Student: The surface this antibody Fv covers is a patch of strands and loops on the CUB domain of mouse low-density lipoprotein receptor-related protein 12.

The target sequence is: CGQWLKYFYGTFNSPNYPDFYPPGSNCTWLIDTGDHRKVILRFTDFKLDGTGYGDYVKIYDGLEENPRKLLRVLTAFDSHAPLTVVSSSGQIRVHFCADKVNAARGFNATYQVD

The starting antibody is: VH: EVKLEESGGGLVQPGGSMKLSCAASGFIVSIFNMDWVRQSPEKGLEWVAEILDNESPYAIHYAESVKGRFTVSRDDSKSSVYLQMNSLRAEDTGIYYCSGPVAEYWGQGTLVTVSA VL: QVVLTQSPGIMSASPGEKVTITCSASSSVDYIYWFQQKPGTSPKLWIYSTSQLASGVPARFRGSGSGTSYSLTISRMEAEDAATYYCQQLSDDSITFGGGTKLEIK

Predicted starting complex, target first:
Amino acid sequence: CGQWLKYFYGTFNSPNYPDFYPPGSNCTWLIDTGDHRKVILRFTDFKLDGTGYGDYVKIYDGLEENPRKLLRVLTAFDSHAPLTVVSSSGQIRVHFCADKVNAARGFNATYQVD
Amino acid sequence: EVKLEESGGGLVQPGGSMKLSCAASGFIVSIFNMDWVRQSPEKGLEWVAEILDNESPYAIHYAESVKGRFTVSRDDSKSSVYLQMNSLRAEDTGIYYCSGPVAEYWGQGTLVTVSA
Amino acid sequence: QVVLTQSPGIMSASPGEKVTITCSASSSVDYIYWFQQKPGTSPKLWIYSTSQLASGVPARFRGSGSGTSYSLTISRMEAEDAATYYCQQLSDDSITFGGGTKLEIK
Repeated sequence: CGQWLKYFYGTFNSPNYPDFYPPGSNCTWLIDTGDHRKVILRFTDFKLDGTGYGDYVKIYDGLEENPRKLLRVLTAFDSHAPLTVVSSSGQIRVHFCADKVNAARGFNATYQVD
Repeated sequence: EVKLEESGGGLVQPGGSMKLSCAASGFIVSIFNMDWVRQSPEKGLEWVAEILDNESPYAIHYAESVKGRFTVSRDDSKSSVYLQMNSLRAEDTGIYYCSGPVAEYWGQGTLVTVSA
Repeated sequence: QVVLTQSPGIMSASPGEKVTITCSASSSVDYIYWFQQKPGTSPKLWIYSTSQLASGVPARFRGSGSGTSYSLTISRMEAEDAATYYCQQLSDDSITFGGGTKLEIK
């Protein structure tokens, strides 16, 4: 699961949203607008399972998993909306990983250039 | 609630050794980048070491001033990160904090004093 | 390694006054992080990725800058804003903090 998103705005969601995402999900969204303007990423709904603490969304500035560019780590403690993350360029990487035990409804996200 | 708690600090003579612990609750340490940062009146805040998250994976880096003397380790079953400090010097004196992810959470700190 | 120089080292401001604290880098960096620390407490993440306010940080705070020149601005000083502020950068294998700016209330 996951997607390569190249338009200057768009939407994406966790698998099965608004139903529960599959346990063991491992999804990557690559936002690469081809534009130099910052990307505003907004989670309009966000609910992760907190059992075992293994479910997360990691958001990187740019397309690489660069630990120096990690912007946010979202967990079950961030299960509220809206959540906004802003990049420094026209690129964002979003990685959703869920453990094998439990699930929740997941998330819905929109993005646009600034 | 996410909490970080350091322990293991105290008084030690130069050349001695000490092991600090950082106990985490409310999350699994493996999914966070975890850092050790120290603070002294002379140098202010100084990054000491890091152990990166499961996506790096688990790469470890040290500040030049402590490389070869300090070792970071982790124990996921205890949700803890450790800092083994050897060959301690007076300039290692300070309050030692653990922090993560992206420095969002900090413990209360544990004081390390290296004095003859 | 990249050296961060904060200015001023100490300053005072009256309630309602605009405050600007600067952080200069010895070479270009992508981001600056800002931390607030009050006496007897640990540092708190205040601003991440140059301009993004951490959770619970009042909207009167603003971060800005690029390259080698960054700043933290308080639009209207409040008594609770009195603290020491540190900037931080992360580059390849170098993580460094600025020397801090102690902000006092008049």

How do they meet?

Tutor: The heavy chain covers target Tyr56, Lys58, Pro67, Leu70 and Val73, the light chain reaches target Lys69, Arg72 and Val86, and both meet target Arg68. Numbering runs sequentially along each chain. Every structure and every verdict on binding here is computed, not measured.

Student: The first trial changes heavy-chain isoleucine 31 to arginine. True or false: it binds about as well as the start?

Tutor: False; predicted binding is far worse, so the start remains the incumbent. Arginine keeps isoleucine's packing on target Tyr56 and backbone hydrogen bond to target Lys58, and also bonds to target Gly54. However, heavy-chain Asn54 loses its hydrogen bonds to that same tyrosine and lysine. A positive charge near the lysine may be unwelcome.

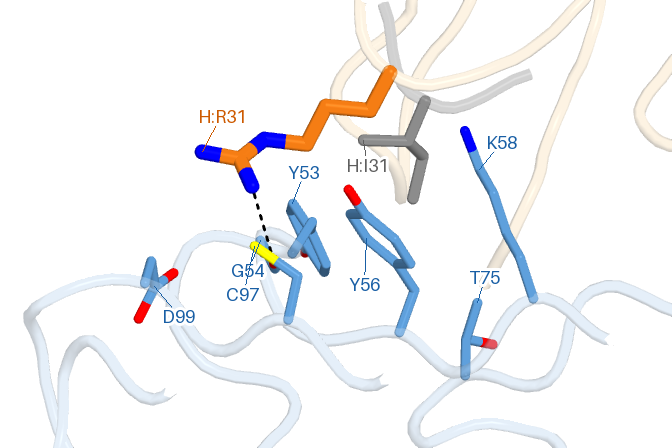
Heavy-chain isoleucine 31 (gray) to arginine (orange), with target residues including Gly54, Tyr56 and Lys58 in blue. Dashes in these pictures mark polar contacts in a single prediction; the text follows the consensus of the predictions, so the two can differ.

Student: Does light-chain aspartate 92 to glutamate gain or lose affinity?

Tutor: Neither; predicted affinity is about the same, and the incumbent stays. Both acids only graze target Arg68, with the longer glutamate also brushing target Asn66.

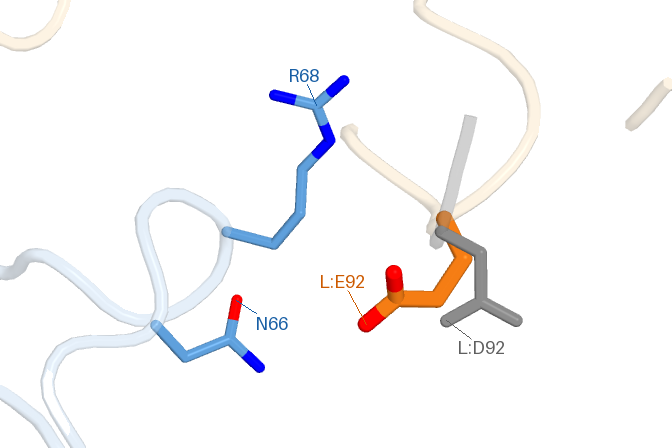
Light-chain aspartate 92 to glutamate, beside target Asn66 and Arg68.

Student: Is heavy-chain glutamate 55 to proline bad news?

Tutor: Yes, modelled binding suffers, so glutamate stays. It hydrogen-bonds to target Tyr56, Tyr60 and His95, whereas proline makes no lasting contact. That loss probably outweighs any relief from removing an acid near target Glu65.

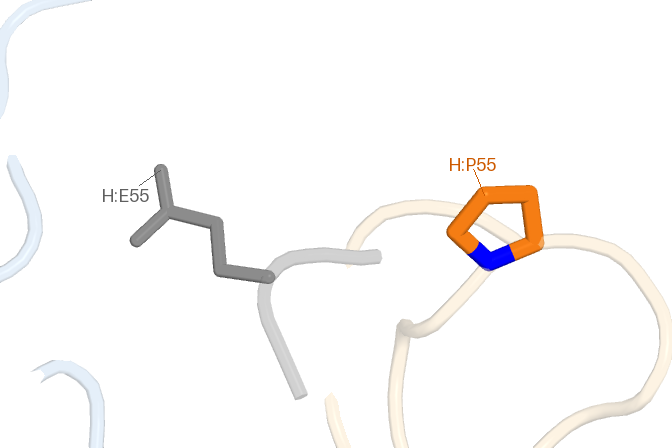
Heavy-chain glutamate 55 to proline, with the old binder laid onto the new pose and no target residue near enough to draw.

Student: Suppose I claim that light-chain glutamine 52 to asparagine leaves binding about equal. True or false?

Tutor: False; it is predicted to bind better and becomes the incumbent. Glutamine rests against target Val86, while asparagine hydrogen-bonds to that residue's backbone. The shorter side chain seems to place its amide better against the strand.

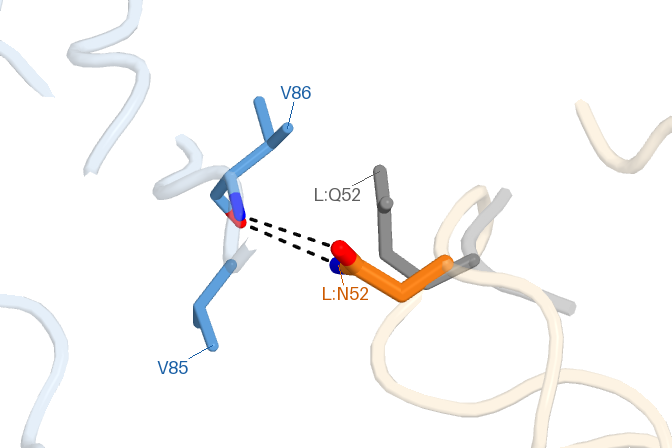
Light-chain glutamine 52 to asparagine, beside target Val85 and Val86.

Student: Explain whether heavy-chain valine 102 to tyrosine gains or loses affinity.

Tutor: It loses a great deal of predicted affinity and is dropped. Tyrosine keeps valine's contact with target Leu70 and reaches target Val73, but heavy-chain Pro101 loses its hold there. The large ring may crowd this hydrophobic patch.

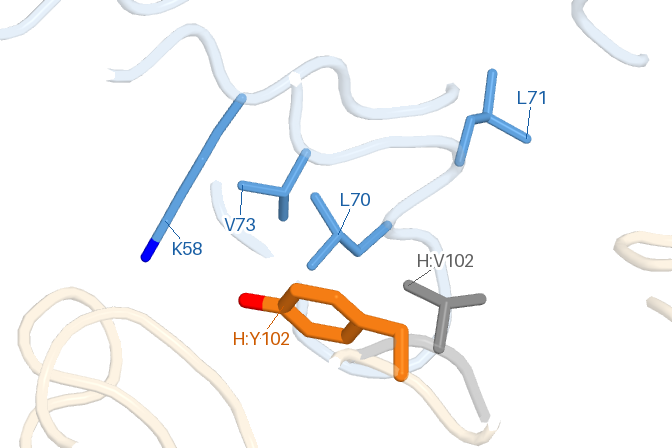
Heavy-chain valine 102 to tyrosine, among target Lys58, Leu70, Leu71 and Val73.

Student: Does light-chain tyrosine 33 to aspartate spell trouble?

Tutor: No, the prediction is neutral, and tyrosine stays. It only skims target Arg68 and Leu70, so perhaps little is lost when aspartate makes no steady contact. Nearby, light-chain Tyr31 trades its contacts with target Asp61 and Lys69 for a hydrogen bond to the target Arg68 backbone.

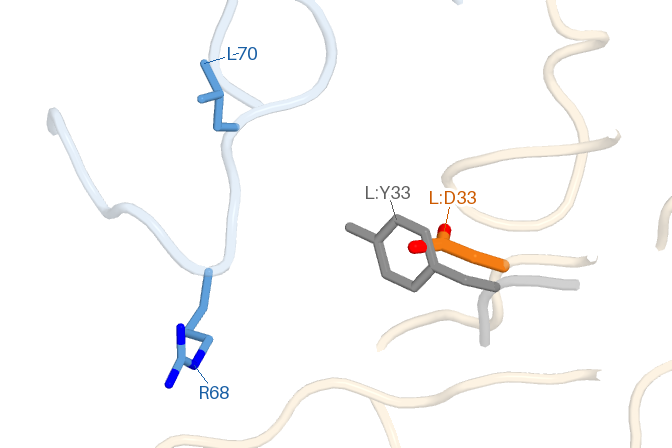
Light-chain tyrosine 33 to aspartate, near target Arg68 and Leu70.

Student: True or false: light-chain leucine 90 to isoleucine roughly matches the incumbent?

Tutor: True, computed binding is about equal, and leucine stays. Isoleucine settles against target Arg68, which leucine hardly reaches, but the closer contact brings no evident benefit.

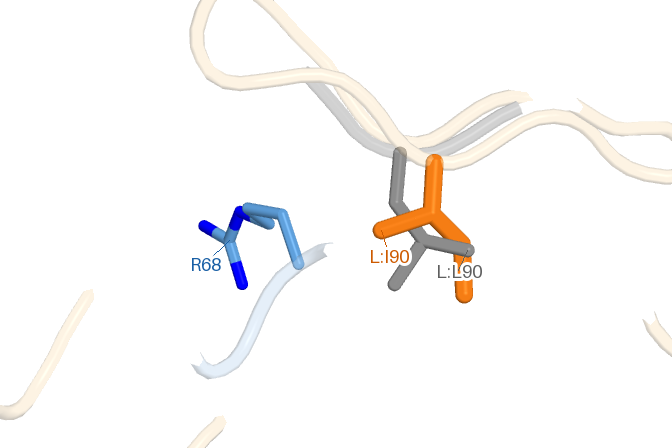
Light-chain leucine 90 to isoleucine, beside target Arg68.

Student: Which way does affinity go with light-chain asparagine 52 to aspartate?

Tutor: It is predicted to fall, so asparagine stays. The hydrogen bond to the target Val86 backbone disappears, leaving faint contact with target Thr84, Val85 and Val86. Aspartate has a similar shape but no side-chain hydrogen to donate, which suggests this strand wants a donor.

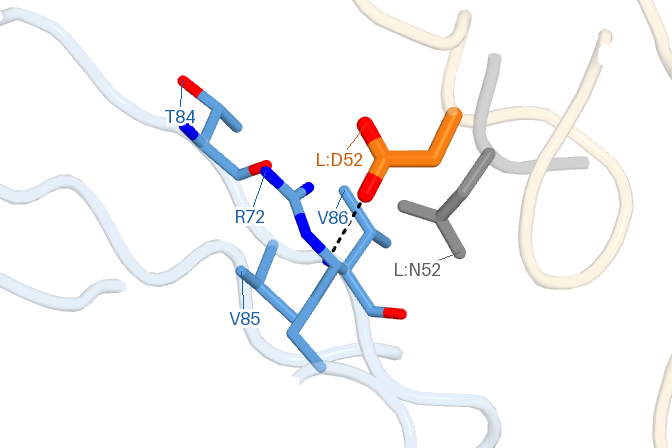
Light-chain asparagine 52 to aspartate, near target Arg72, Thr84, Val85 and Val86.

Student: Frankly, is light-chain leucine 90 to lysine bad news?

Tutor: No, good news: predicted binding rises, and this becomes the incumbent. Lysine, like leucine, only grazes target Arg68, so the contacts do not explain the gain.

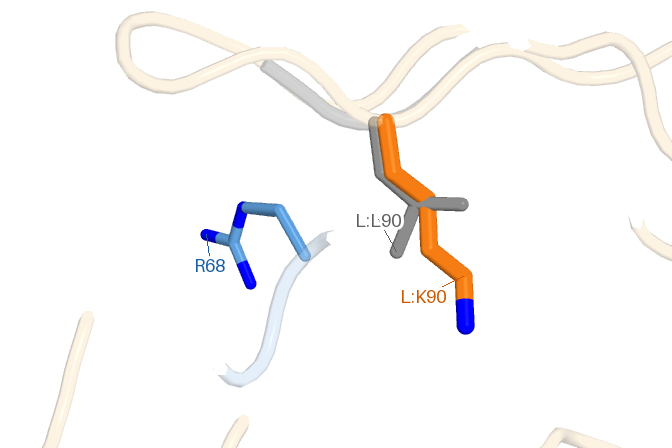
Light-chain leucine 90 to lysine, beside target Arg68.

Student: The next trial combines heavy-chain isoleucine 31 to serine, heavy-chain leucine 52 to phenylalanine and light-chain aspartate 92 to glycine. Is it true that binding stays about level?

Tutor: No, it is predicted to be far worse, and none is kept. Serine retains the backbone bond to target Lys58 but gives up the packing on target Tyr56. Phenylalanine keeps leucine's contact with target Pro67 and adds target Arg68, to which glycine's backbone also bonds. Heavy-chain Asn54 again loses its hydrogen bonds. No single replacement can be blamed.

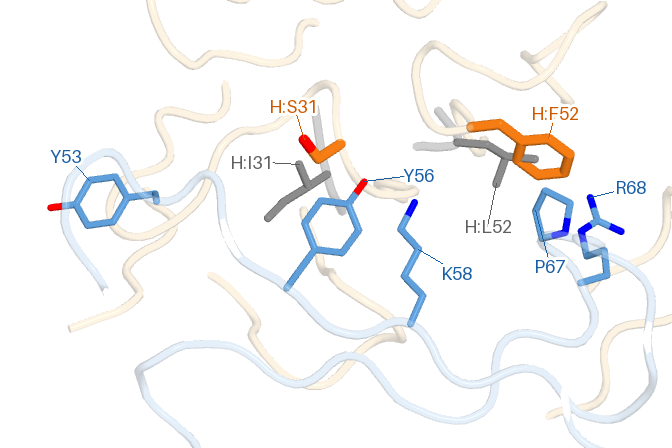
Heavy-chain isoleucine 31 to serine and leucine 52 to phenylalanine, with target Tyr53, Tyr56, Lys58, Pro67 and Arg68.

Student: Does heavy-chain valine 102 to alanine gain or lose affinity?

Tutor: It loses predicted affinity, so the incumbent stands. Alanine no longer reaches target Leu70, and heavy-chain Pro101 comes off target Val73. New hydrogen bonds from light-chain Tyr48 and Ser55 to target Arg72 apparently do not repay the lost hydrophobic packing.

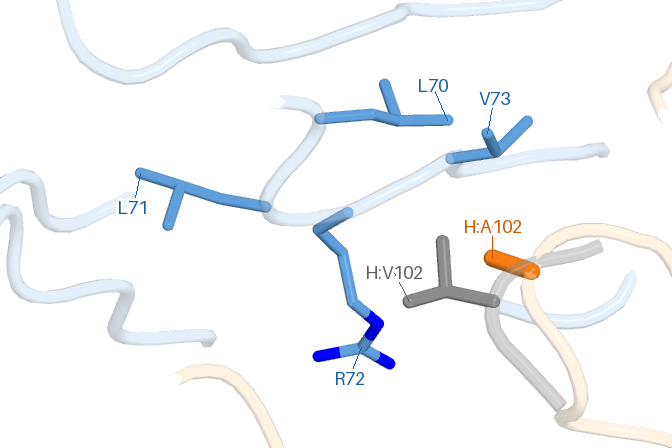
Heavy-chain valine 102 to alanine, with target Leu70, Leu71, Arg72 and Val73.

Student: Is it bad news to combine heavy-chain asparagine 33 to aspartate, heavy-chain serine 56 to aspartate and light-chain serine 49 to arginine?

Tutor: Yes, predicted binding suffers severely, and the set is discarded. Beforehand, heavy-chain Asn33 brushes target Pro67 and Leu70, heavy-chain Ser56 the same proline, and light-chain Ser49 target Leu71. Placing charges beside these nonpolar residues could be costly, but the variant cannot be placed reliably on the target, so that is conjecture.

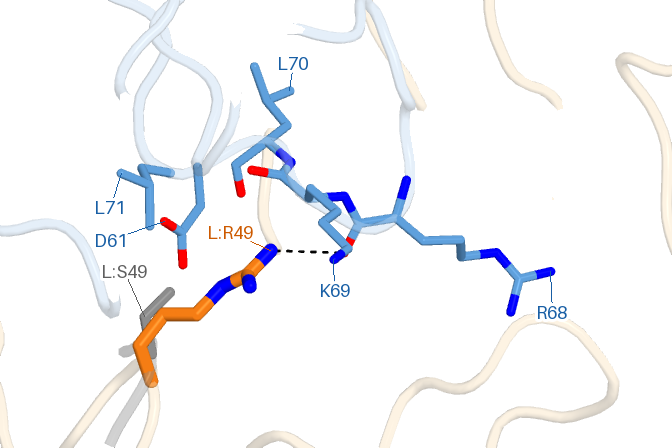
Light-chain serine 49 to arginine, with target Asp61, Arg68, Lys69, Leu70 and Leu71.

Student: My claim is that light-chain asparagine 52 to leucine makes little difference. True or false?

Tutor: False; modelled binding is worse, and asparagine stays. Leucine lies against target Val85 and Val86, but its side chain cannot make asparagine's hydrogen bond. Light-chain Tyr31 also lets go of target Asp61. Packing seems a poor substitute for that bond.

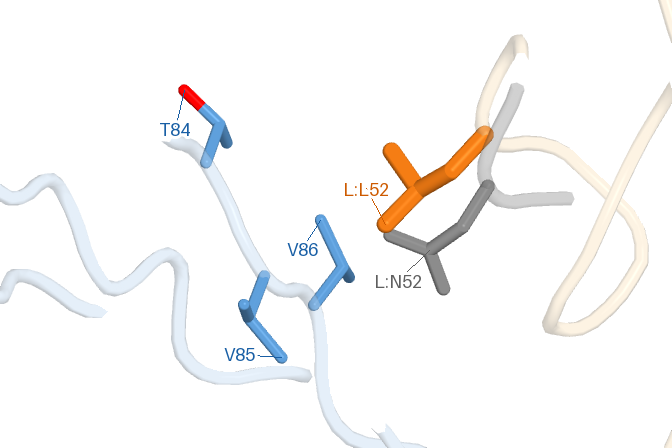
Light-chain asparagine 52 to leucine, beside target Thr84, Val85 and Val86.

Student: Is affinity gained or lost with light-chain serine 51 to threonine?

Tutor: Neither; computed affinity is conserved, and serine stays. Either residue makes only glancing contact with target Lys38, so the added methyl group probably has little to do.

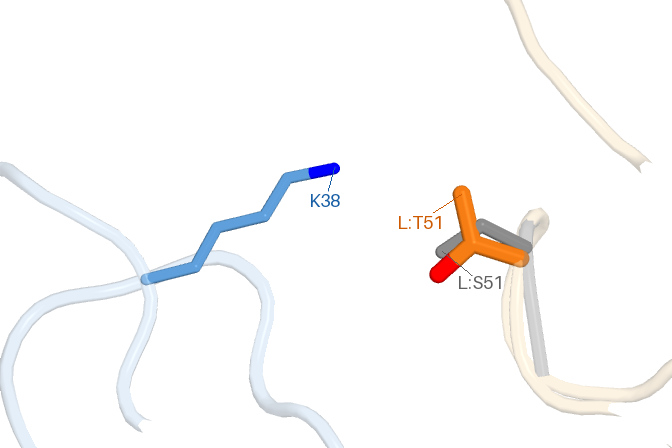
Light-chain serine 51 to threonine, near target Lys38.

Student: What about heavy-chain isoleucine 31 to histidine, serine 56 to phenylalanine and valine 102 to alanine together? Bad news?

Tutor: No, good news: predicted binding improves, making this the incumbent. Histidine keeps isoleucine's contacts with target Tyr56 and Lys58 and adds target Gly54. Phenylalanine lies against target Glu65 and Pro67, where serine scarcely touches the proline. Alanine trades target Leu70 for Val73. Heavy-chain Phe32 also gains packing on target Tyr56 and Lys58, and light-chain Tyr48 bonds to target Arg72.

Alanine alone is predicted to hurt, so its companions may offset it or change its setting, though neither is isolated. The heavy-chain Asn54 hydrogen bonds vanish here too, as do those of heavy-chain Glu55, so their loss alone may not explain the earlier setbacks.

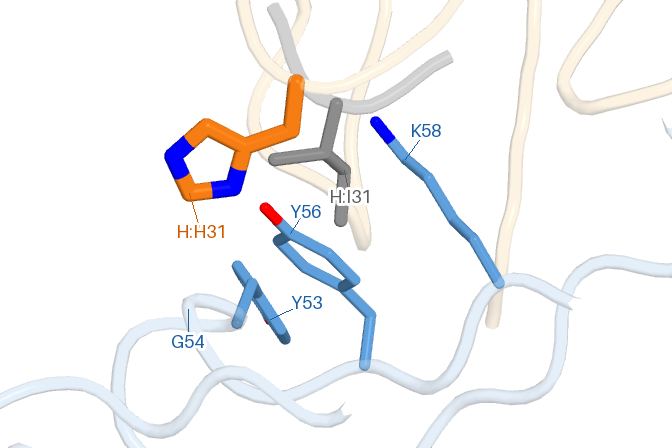
Heavy-chain isoleucine 31 to histidine, with target Tyr53, Gly54, Tyr56 and Lys58.

Student: Which design is best overall?

Tutor: That one, carrying heavy-chain His31, Phe56 and Ala102 with light-chain Asn52 and Lys90. It is predicted to bind far better than the start, with a confidently modelled interface.

Its sequence is: VH: EVKLEESGGGLVQPGGSMKLSCAASGFIVSHFNMDWVRQSPEKGLEWVAEILDNEFPYAIHYAESVKGRFTVSRDDSKSSVYLQMNSLRAEDTGIYYCSGPAAEYWGQGTLVTVSA VL: QVVLTQSPGIMSASPGEKVTITCSASSSVDYIYWFQQKPGTSPKLWIYSTSNLASGVPARFRGSGSGTSYSLTISRMEAEDAATYYCQQKSDDSITFGGGTKLEIK

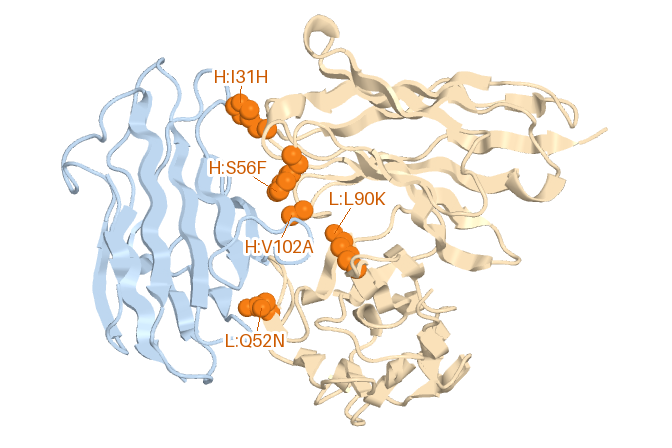
The whole final complex, with the target pale blue, the binder pale orange and side chains that differ from the start as orange spheres.

Student: What does this target want from a binder?

Tutor: The predictions favor a design with acids facing the target's basic residues: heavy-chain Glu50, Asp53 and Glu104 pair with target Arg68, Lys58 and Arg72 respectively, and light-chain Asp30 with target Lys69, though no trial varies these. Heavy-chain Phe32, Leu52 and Pro101 supply packing around target Tyr56, Pro67 and Val73.

The clearest preferences are a short amide at light-chain 52, bonding to the target Val86 backbone, and, for unclear reasons, lysine at light-chain 90. Rings at heavy-chain 31 and 56 are favored as a set with alanine at heavy-chain 102; without them, valine does better there. The predictions argue against arginine at heavy-chain 31, proline at heavy-chain 55, tyrosine at heavy-chain 102, and aspartate or leucine at light-chain 52.